# Binding a GNAT acetyltransferase with a minibinder

How can a small protein grip a surface that mixes greasy patches with charged side chains and exposed backbone? Nonpolar groups need cover, while polar groups that lose water need new partners. This site, on a GNAT family N-acetyltransferase from Pseudonocardiaceae, poses both problems.

Target sequence: MSEVRAADPSEVDAVAGILVEAFQDDPVSRWVFPDAERRRAVSHPAFFGALLGAGFATGHVDVTADLTAAVIWLPASEGDDEPVVGLDRAEADRLGVLLGLMAGLEPPGPLWHAQFVGVRPGHQGRGIGGRLLRHGLDRADAEGVPTYLKAGSPDSTRLYRRLGFRDHGPAFRPPGGPPMQPMRRAPA

Starting binder, 63 residues: MDEENVVLSKRSRIGALAVALAAEYRANPDEDDDELLERAASQFPDDDERRRFRRFFEILKEA

A model of the two together, with the target as the first chain:
């Protein structure tokens, strides 16, 4: 079993690779970035690169030591902005719409938001994501701080419920896109 | 070079206002959507913000 550890900022490209691979077929990602080849080669690298930059600057980036899984944790948004360079106009618009749908759903801070939890294909369904999240949840508990995320599938919802997350308001979806369920966990 | 920056923030003001307008539109289906949109878009003095707001509303209107 690979240990969970903080990623080093020098590992940004390797960690982005985990997330690009993990989310290549994700339904929300397919809605935002519908062109599969562009999503793999351009859109996801640009998006996760920016988000990892934010994670290293103001949050936490945790990985398994064998680099099969990663999570990006960000603190409550206070207007901290990270530009995403390299998206075409249609992609940027759809992302902007998605961010608009999310606006105001996050509970007021302080909190830790698990933005993305990714496990490489072929390694999923083996408890790796839960162990990875537990590492960050233990950290949040030590700080007395709640955690927040948006579940994108029934399987991930089951995992999050086992970890102590509960639904936080109604599910939402982008137009013609898949549902996402906001969830929150009180510190233990 | 014609790529746009997207700000990763829970305070996507333009997006949030477009969502609110789309909700108003769906609640009042007999309203002229062009008039509704232009009235709401007038709150944005910046042309780029106004254009983004209109594009977001069109995406959300098709829900």
């Amino acid at each position: 079993m690979s240990e969970v550890r903080a990623a080093d900022p020098s590992e940004v490209d390797a960690v982005a690779g985990i997330l690009v691979e993990a989310f290549q077929d994700d339904p929300v990602s397919r809605w935002v970035f519908p062109d599969a080849e562009r999503r793999r080669a351009v859109s996801h690298p640009a998006f996760f690169g920016a988000l990892l930059g934010a994670g290293f600057a103001t949050g936490h980036v945790d990985v398994t030591a064998d680099l099969t899984a990663a999570v990006i944790w960000l603190p409550a948004s206070e207007g901290d902005d990270e530009p995403v360079v390299g998206l075409d106009r249609a992609e940027a618009d759809r992302l902007g719409v998605l961010l608009g749908l999310m606006a105001g759903l996050e509970p007021p801070g302080p909190l830790w938001h698990a933005q993305f939890v990714g496990v490489r294909p072929g390694h999923q369904g083996r408890g790796i994501g839960g162990r990875l999240l537990r590492h960050g949840l233990d950290r949040a508990d030590a700080e007395g701080v709640p955690t927040y995320l948006k579940a994108g599938s029934p399987d991930s919802t089951r995992l999050y419920r086992r970890l102590g997350f509960r639904d936080h308001g109604p599910a939402f979806r982008p137009p013609g896109g898949p549902p996402m369920q906001p969830m929150r966990r009180a510190p233990a | 070079m014609d790529e746009e920056n997207v700000v990763l923030s829970k305070r996507s003001r333009i997006g949030a206002l477009a969502v609110a307008l789309a909700a108003e539109y769906r609640a009042n289906p007999d309203e002229d959507d062009d008039e509704l949109l232009e009235r709401a878009a007038s709150q944005f003095p910046d042309d780029d913000e106004r254009r983004r707001f209109r594009r977001f509303f069109e995406i959300l209107k098709e829900a």

All structures and binding effects here are computed, and none is measured. Each step mutates the running best, initially the starting binder. Mutated residues belong to the binder, and the residues they contact belong to the target.

## The helical face

Step 1. Leu8 rests on the target's Val84, Arg55 salt-bridges Asp93, and Phe56 covers Asp93, Gly96 and Val97. How should p.Leu8Thr, p.Arg55Tyr and p.Phe56Leu rank against the running best?

Prediction: Far below it. No reliable pose emerges, perhaps because nonpolar bulk and a charge pair disappear together.

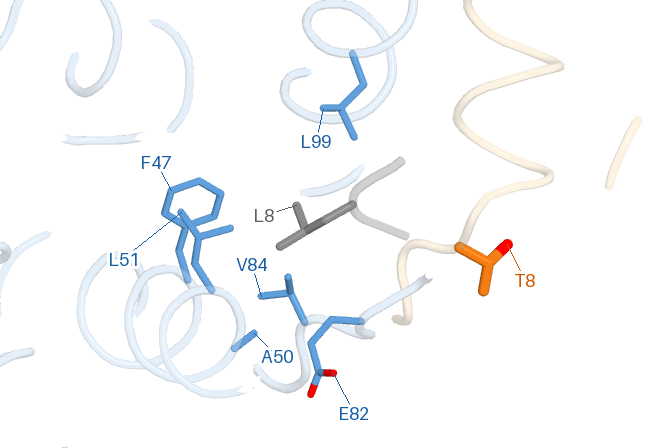
p.Leu8Thr laid onto the earlier pose near target Val84 and Leu99, with the old side chain gray, the new orange and target residues blue. Dashes in these pictures mark polar contacts in a single prediction; only those that persist from model to model count as bonds in the text.

Step 2. Glu3 grazes the target's Val85, Glu4 has no steady partner, and Arg55 pairs with Asp93. Would p.Glu3Gly, p.Glu4Gln and p.Arg55Asn make the complex more or less stable?

Prediction: Much less stable, with uncertain placement. Short, neutral asparagine cannot form the salt bridge, which may contribute.

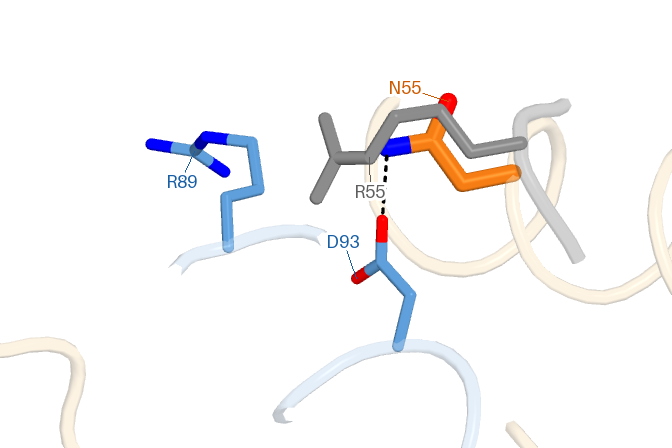
p.Arg55Asn beside target Arg89 and Asp93.

Step 3. Lys10 has no lasting contact, Ile59 meets the target's Trp31, Asp93 and Val97, and Ala63 touches Pro175. What's the verdict on p.Lys10Ala, p.Ile59Thr and p.Ala63Lys?

Prediction: Strongly unfavorable, with no convincing pose. Polar groups probably suit these largely greasy partners poorly.

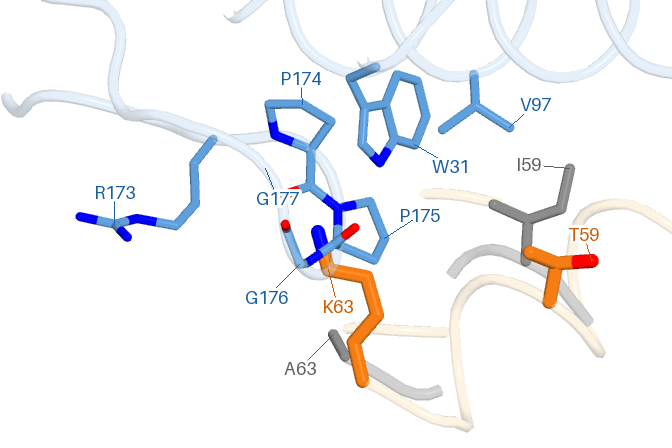
p.Ile59Thr and p.Ala63Lys laid onto the earlier pose near target Trp31, Val97 and Pro175.

Step 4. Asn5 lacks a steady partner, Arg55 pairs with the target's Asp93, and Leu60 contacts Val97 and Pro175. Suppose p.Asn5Glu, p.Arg55Lys and p.Leu60Phe were present: would binding suffer?

Prediction: Yes, badly, and the pose is unresolved. Lysine keeps the charge, but its shape, or phenylalanine's bulk, may not fit.

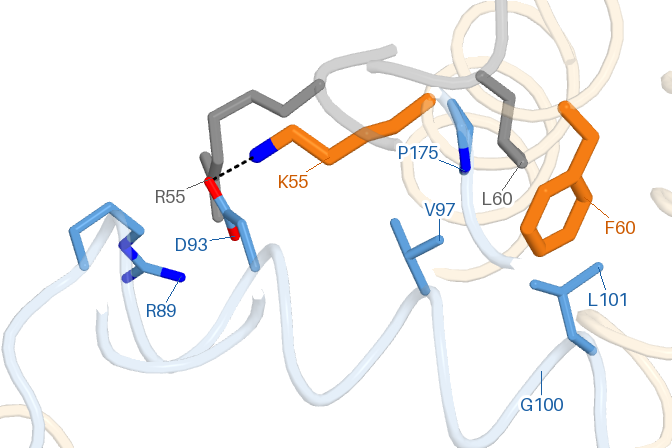
p.Leu60Phe and p.Arg55Lys near target Asp93, Val97 and Pro175.

Step 5. Asn5 has no regular contact, while Val19 sits against the target's Gly100 and Leu101. Where should p.Asn5Asp with p.Val19Met rank?

Prediction: Far below the running best, without a dependable pose. Glycine lets a helix approach closely, so methionine may be too long here.

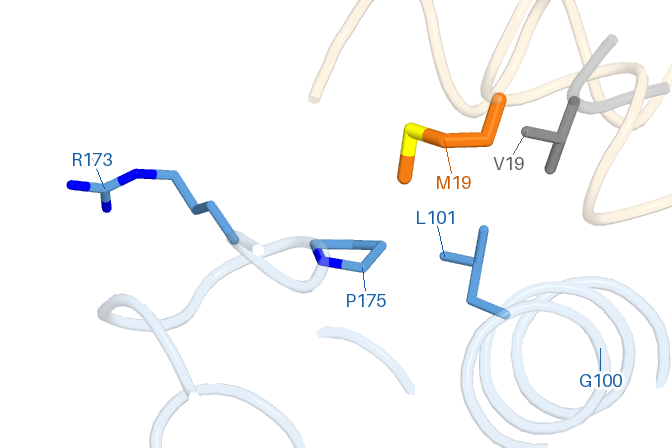
p.Val19Met beside target Gly100 and Leu101.

Step 6. Val7 brushes the target's Asp81, and Phe56 lies over Asp93, Gly96 and Val97. How would p.Val7Asn and p.Phe56Met affect the complex's stability?

Prediction: It becomes much more stable, and this variant is the new running best. Asn7 hydrogen-bonds to the Asp81 backbone, and Met56 retains Gly96 and Val97 while leaving Asp93. Binder Val6 gains Leu87, and Ile59 gains Arg94. The new bond and a flexible side chain over glycine may both help, but their shares are unknown.

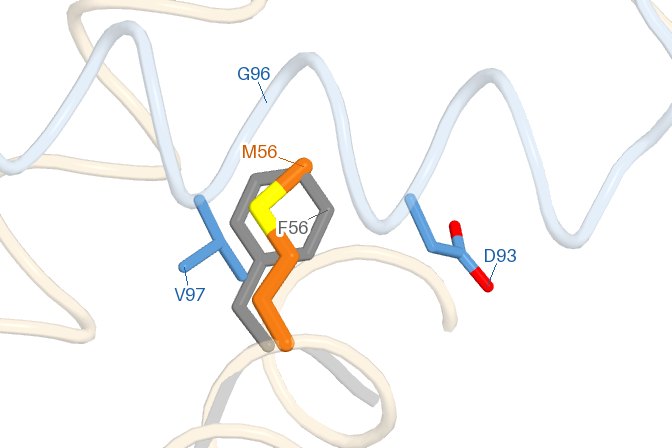
p.Phe56Met against target Asp93, Gly96 and Val97.

## The nonpolar patches and their borders

Step 7. Leu8 now touches the target's Val84 and Leu99, and Leu60 touches Val97 and Pro175. What's the verdict on p.Leu8Val and p.Leu60His?

Prediction: Much weaker binding, with no trustworthy pose. Valine may be too short, and histidine too polar.

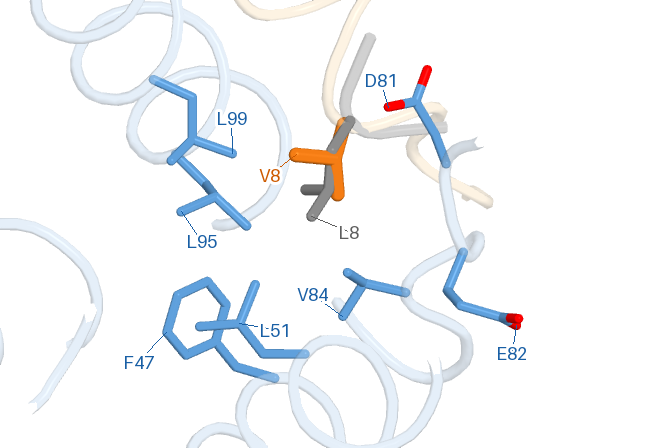
p.Leu8Val near target Val84 and Leu99.

Step 8. Leu8 spans the target's Val84 and Leu99, while Lys10 has no steady partner. Would p.Leu8Met and p.Lys10Gln make a poorer binder?

Prediction: No, about as good as before, so the running best stays. Met8 keeps both partners, reaches Leu51 and makes a backbone hydrogen bond to Asp81, while Gln10 stays free. A long nonpolar side chain seems sufficient at position 8.

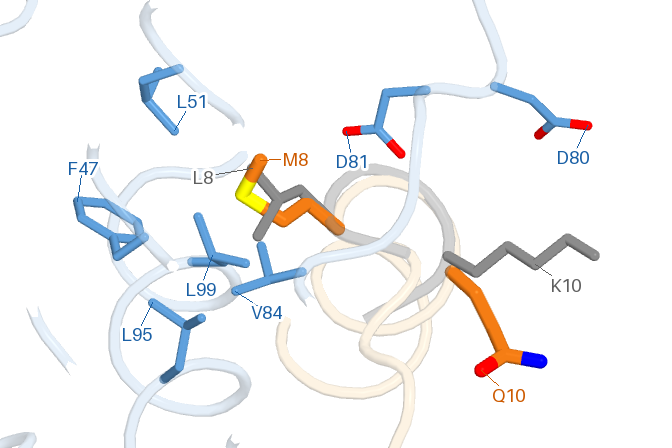
p.Leu8Met and p.Lys10Gln with target Leu51, Asp81, Val84 and Leu99.

Step 9. Arg55 pairs with the target's Asp93 beside like-charged Arg89, and Leu60 spans Val97 and Pro175. How should p.Arg55Lys with p.Leu60Val rank?

Prediction: Far below the running best. Lys55 touches Asp93 without a salt bridge, and Val60 loses Pro175. Binder Arg11 takes over the bridge, but Arg52 now lies near the target's Arg89. Lost packing and this repulsion may outweigh the replacement.

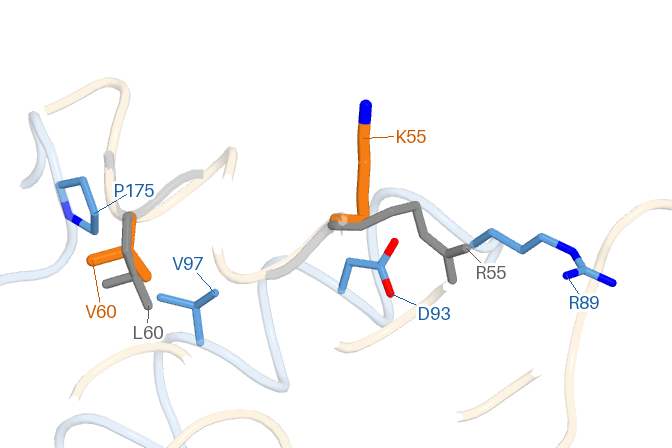
p.Arg55Lys and p.Leu60Val near target Arg89, Asp93, Val97 and Pro175.

Step 10. Arg11 skims the target helix around Asp93, Val19 meets Gly100 and Leu101, and Ile59 contacts Trp31, Asp93, Arg94 and Val97. Would p.Arg11Lys, p.Val19Ser and p.Ile59Met stabilize or destabilize the complex?

Prediction: They destabilize it greatly, leaving the pose uncertain. Compact, branched hydrocarbons may fit best at 19 and 59.

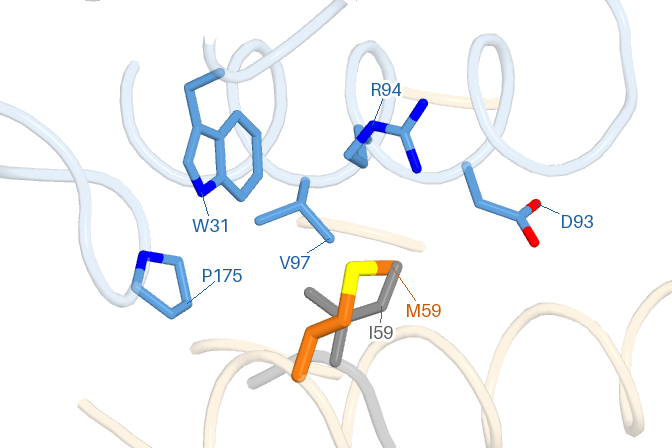
p.Ile59Met among target Trp31, Arg94 and Val97.

Step 11. Asp2 grazes the target's Leu87, Leu8 contacts Val84 and Leu99, and Gly15 just reaches Gly96 and Gly100. What's the verdict on p.Asp2Gln, p.Leu8Arg and p.Gly15Leu?

Prediction: Strongly unfavorable, with no settled pose. Arginine would bring charge to a greasy patch, and leucine may crowd the glycines.

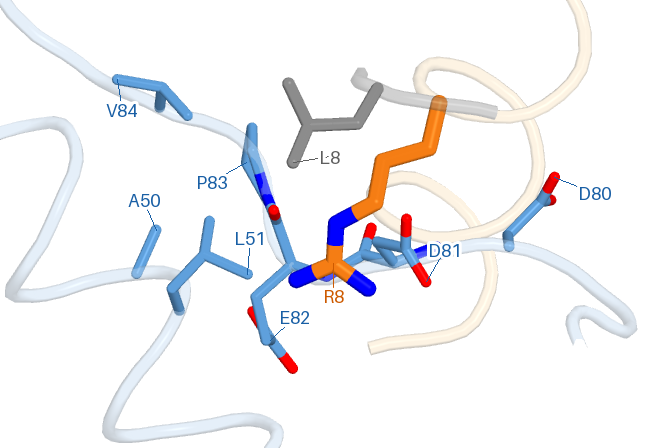
p.Leu8Arg laid onto the earlier pose near target Leu51, Asp81 and Val84.

## The strand and neighboring loops

Step 12. Glu3 brushes the target's Leu87, and Glu4 salt-bridges Arg89. Suppose p.Glu3Leu and p.Glu4Trp were present: would binding suffer?

Prediction: Yes, greatly. The binder shifts, with Trp4 on Phe47 and Leu3 unpartnered. Binder Val6 loses Leu87, and Ser9 loses its hydrogen bond to Asp81. The missing salt bridge may have held the strand in place.

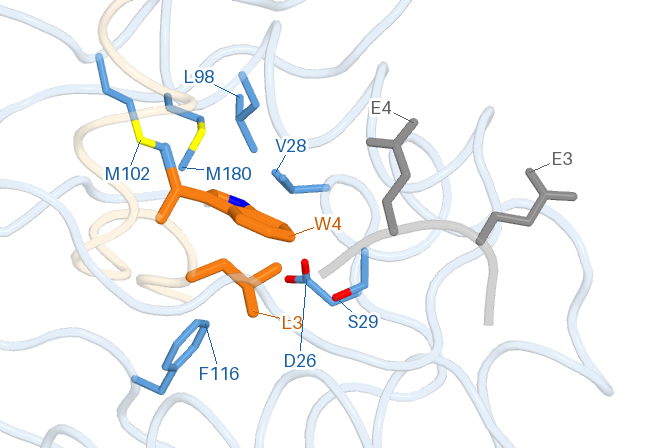
p.Glu4Trp and p.Glu3Leu, with the old binder laid onto the new pose, and target Val28, Leu98 and Phe116.

Step 13. Val6 pairs backbones with the target's Val84 and touches Leu87 and Ala92. Ser9 hydrogen-bonds to Gly79 and Asp81, and Met56 covers Gly96 and Val97. Where should p.Val6Ile, p.Ser9Asn and p.Met56Arg rank?

Prediction: Far below the running best, with no credible pose. Charge over a nonpolar patch is one suspect, and crowding at 6 or 9 another.

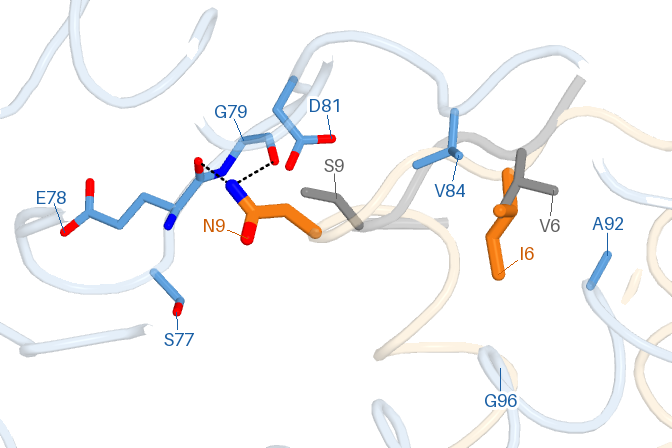
p.Val6Ile and p.Ser9Asn near target Gly79, Asp81, Val84 and Ala92.

Step 14. Glu3 grazes the target's Leu87, Asn7 bonds to the Asp81 backbone, and Arg11 skims the helix around Asp93. Would p.Glu3Ala, p.Asn7Ile and p.Arg11His make the complex more or less stable?

Prediction: About equally stable, so the running best stays. Ala3 meets Gly86, Ile7 rests on Asp81 and Pro83, and His11 remains peripheral. Binder Glu4 gains a backbone bond to Gly86, while Ser12 loses its bond to Leu99. These exchanges may cancel, and Asn7's hydrogen bond appears replaceable.

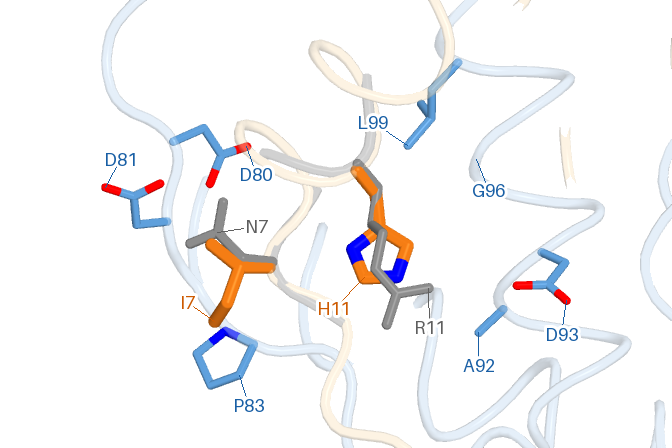
p.Asn7Ile and p.Arg11His near target Asp81, Pro83, Ala92 and Leu99.

Step 15. Glu3 brushes the target's Leu87, Asn5 lightly touches Pro83 through Val85, and Arg51 has no steady partner. What's the verdict on p.Glu3Ile, p.Asn5Thr and p.Arg51Asp?

Prediction: Favorable, with stronger binding, and this becomes the running best. Ile3 settles on Gly86 and Thr5 on Pro83. Binder Glu4 gains a backbone bond to Gly86, although Val6 loses Leu87. Beta-branched residues favor extended strands, which may improve the pairing. Asp51 has no steady contact to explain any contribution.

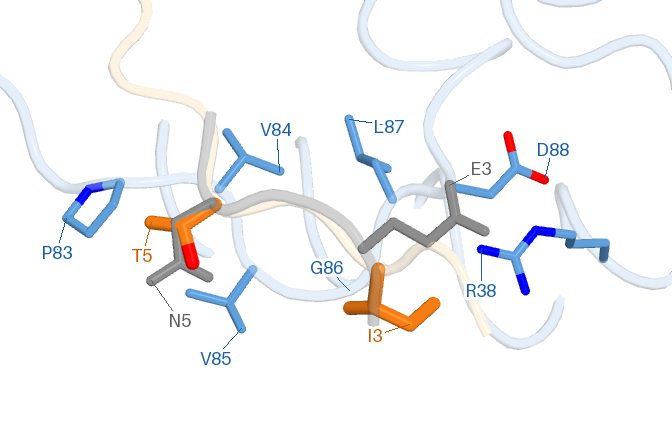
p.Glu3Ile and p.Asn5Thr along target Pro83, Val85 and Gly86.

Step 16. Val6 pairs with the target's Val84 and touches Ala92, while Ser12 hydrogen-bonds to the Leu99 backbone. Would p.Val6Ile and p.Ser12Glu make a poorer binder?

Prediction: Yes, much poorer. Ile6 keeps its contacts and adds Leu87, while Glu12 touches Leu99 and Ala103 without the hydrogen bond. Replacing a hydroxyl with a charge beside nonpolar residues may be costly, though Ile6 could share the blame.

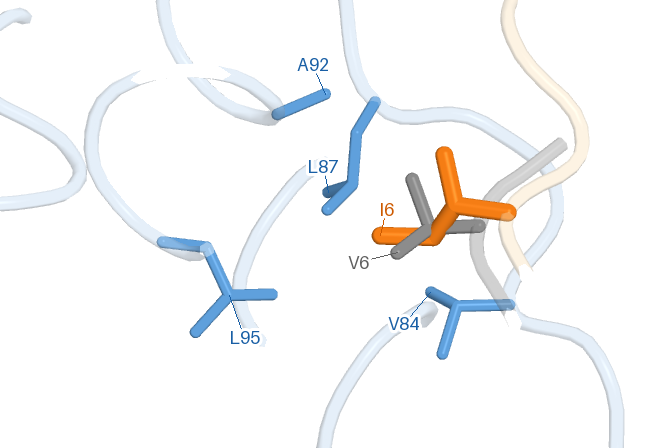
p.Val6Ile among target Val84, Leu87 and Ala92.

Step 17. Asp2 and Glu4 both salt-bridge the target's Arg89 and bond backbone to backbone, Asp2 with Arg89 and Glu4 with Gly86 and Leu87. How should p.Asp2Glu with p.Glu4Met rank?

Prediction: Far below the running best. Glu2 only skims Leu87 through Arg89, while Met4 keeps its backbone bonds and lies against that stretch. Binder Val6 regains Leu87, but added packing apparently cannot replace both salt bridges and Asp2's backbone bond.

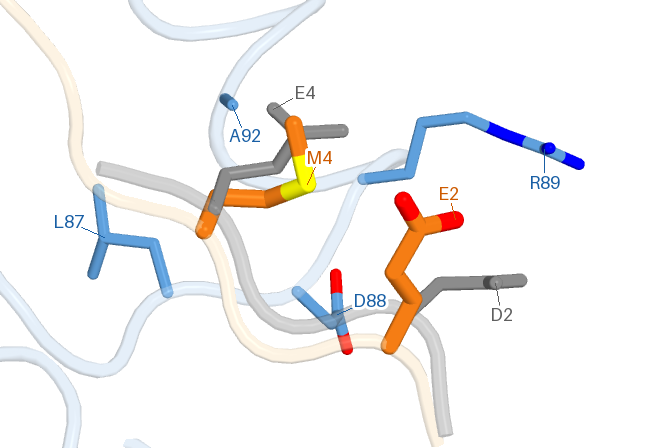
p.Glu4Met and p.Asp2Glu near target Leu87, Asp88 and Arg89.

## What this target wants

The best design comes from step 15 and carries p.Glu3Ile, p.Asn5Thr, p.Val7Asn, p.Arg51Asp and p.Phe56Met. It is predicted to bind far better than the start, with a confidently modelled interface.

Final sequence: MDIETVNLSKRSRIGALAVALAAEYRANPDEDDDELLERAASQFPDDDERDRFRRMFEILKEA

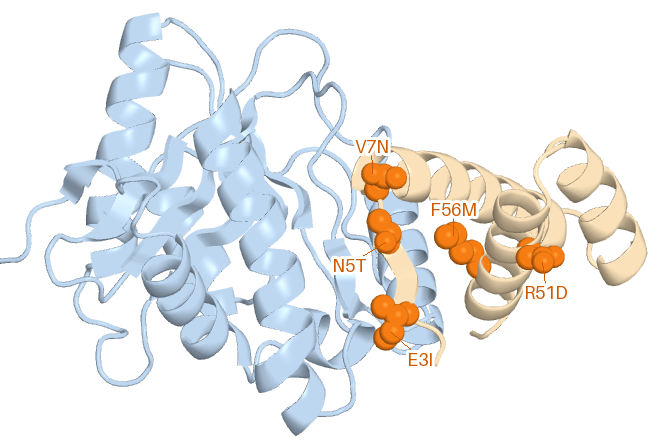
The final complex, with the target pale blue, the binder pale orange and side chains that differ from the start as orange spheres.

Since every step combines mutations, individual preferences remain inferences. The predictions favor a binder strand paired with target Val84 through Leu87, with beta-branched residues at 3, 5 and 6, and Asp2 and Glu4 facing the target's Arg89. They also favor leucine or methionine at 8, small hydrogen-bonding serines at 9 and 12, and Arg55 opposite target Asp93.

Along the target helix bearing Gly96, Val97 and Gly100, they favor nonpolar Val19, Met56, Ile59 and Leu60 on the binder. They argue against removing the salt bridges, shortening side chains at 8 or 60, putting charge on the greasy patches, or adding bulk opposite the target's glycines.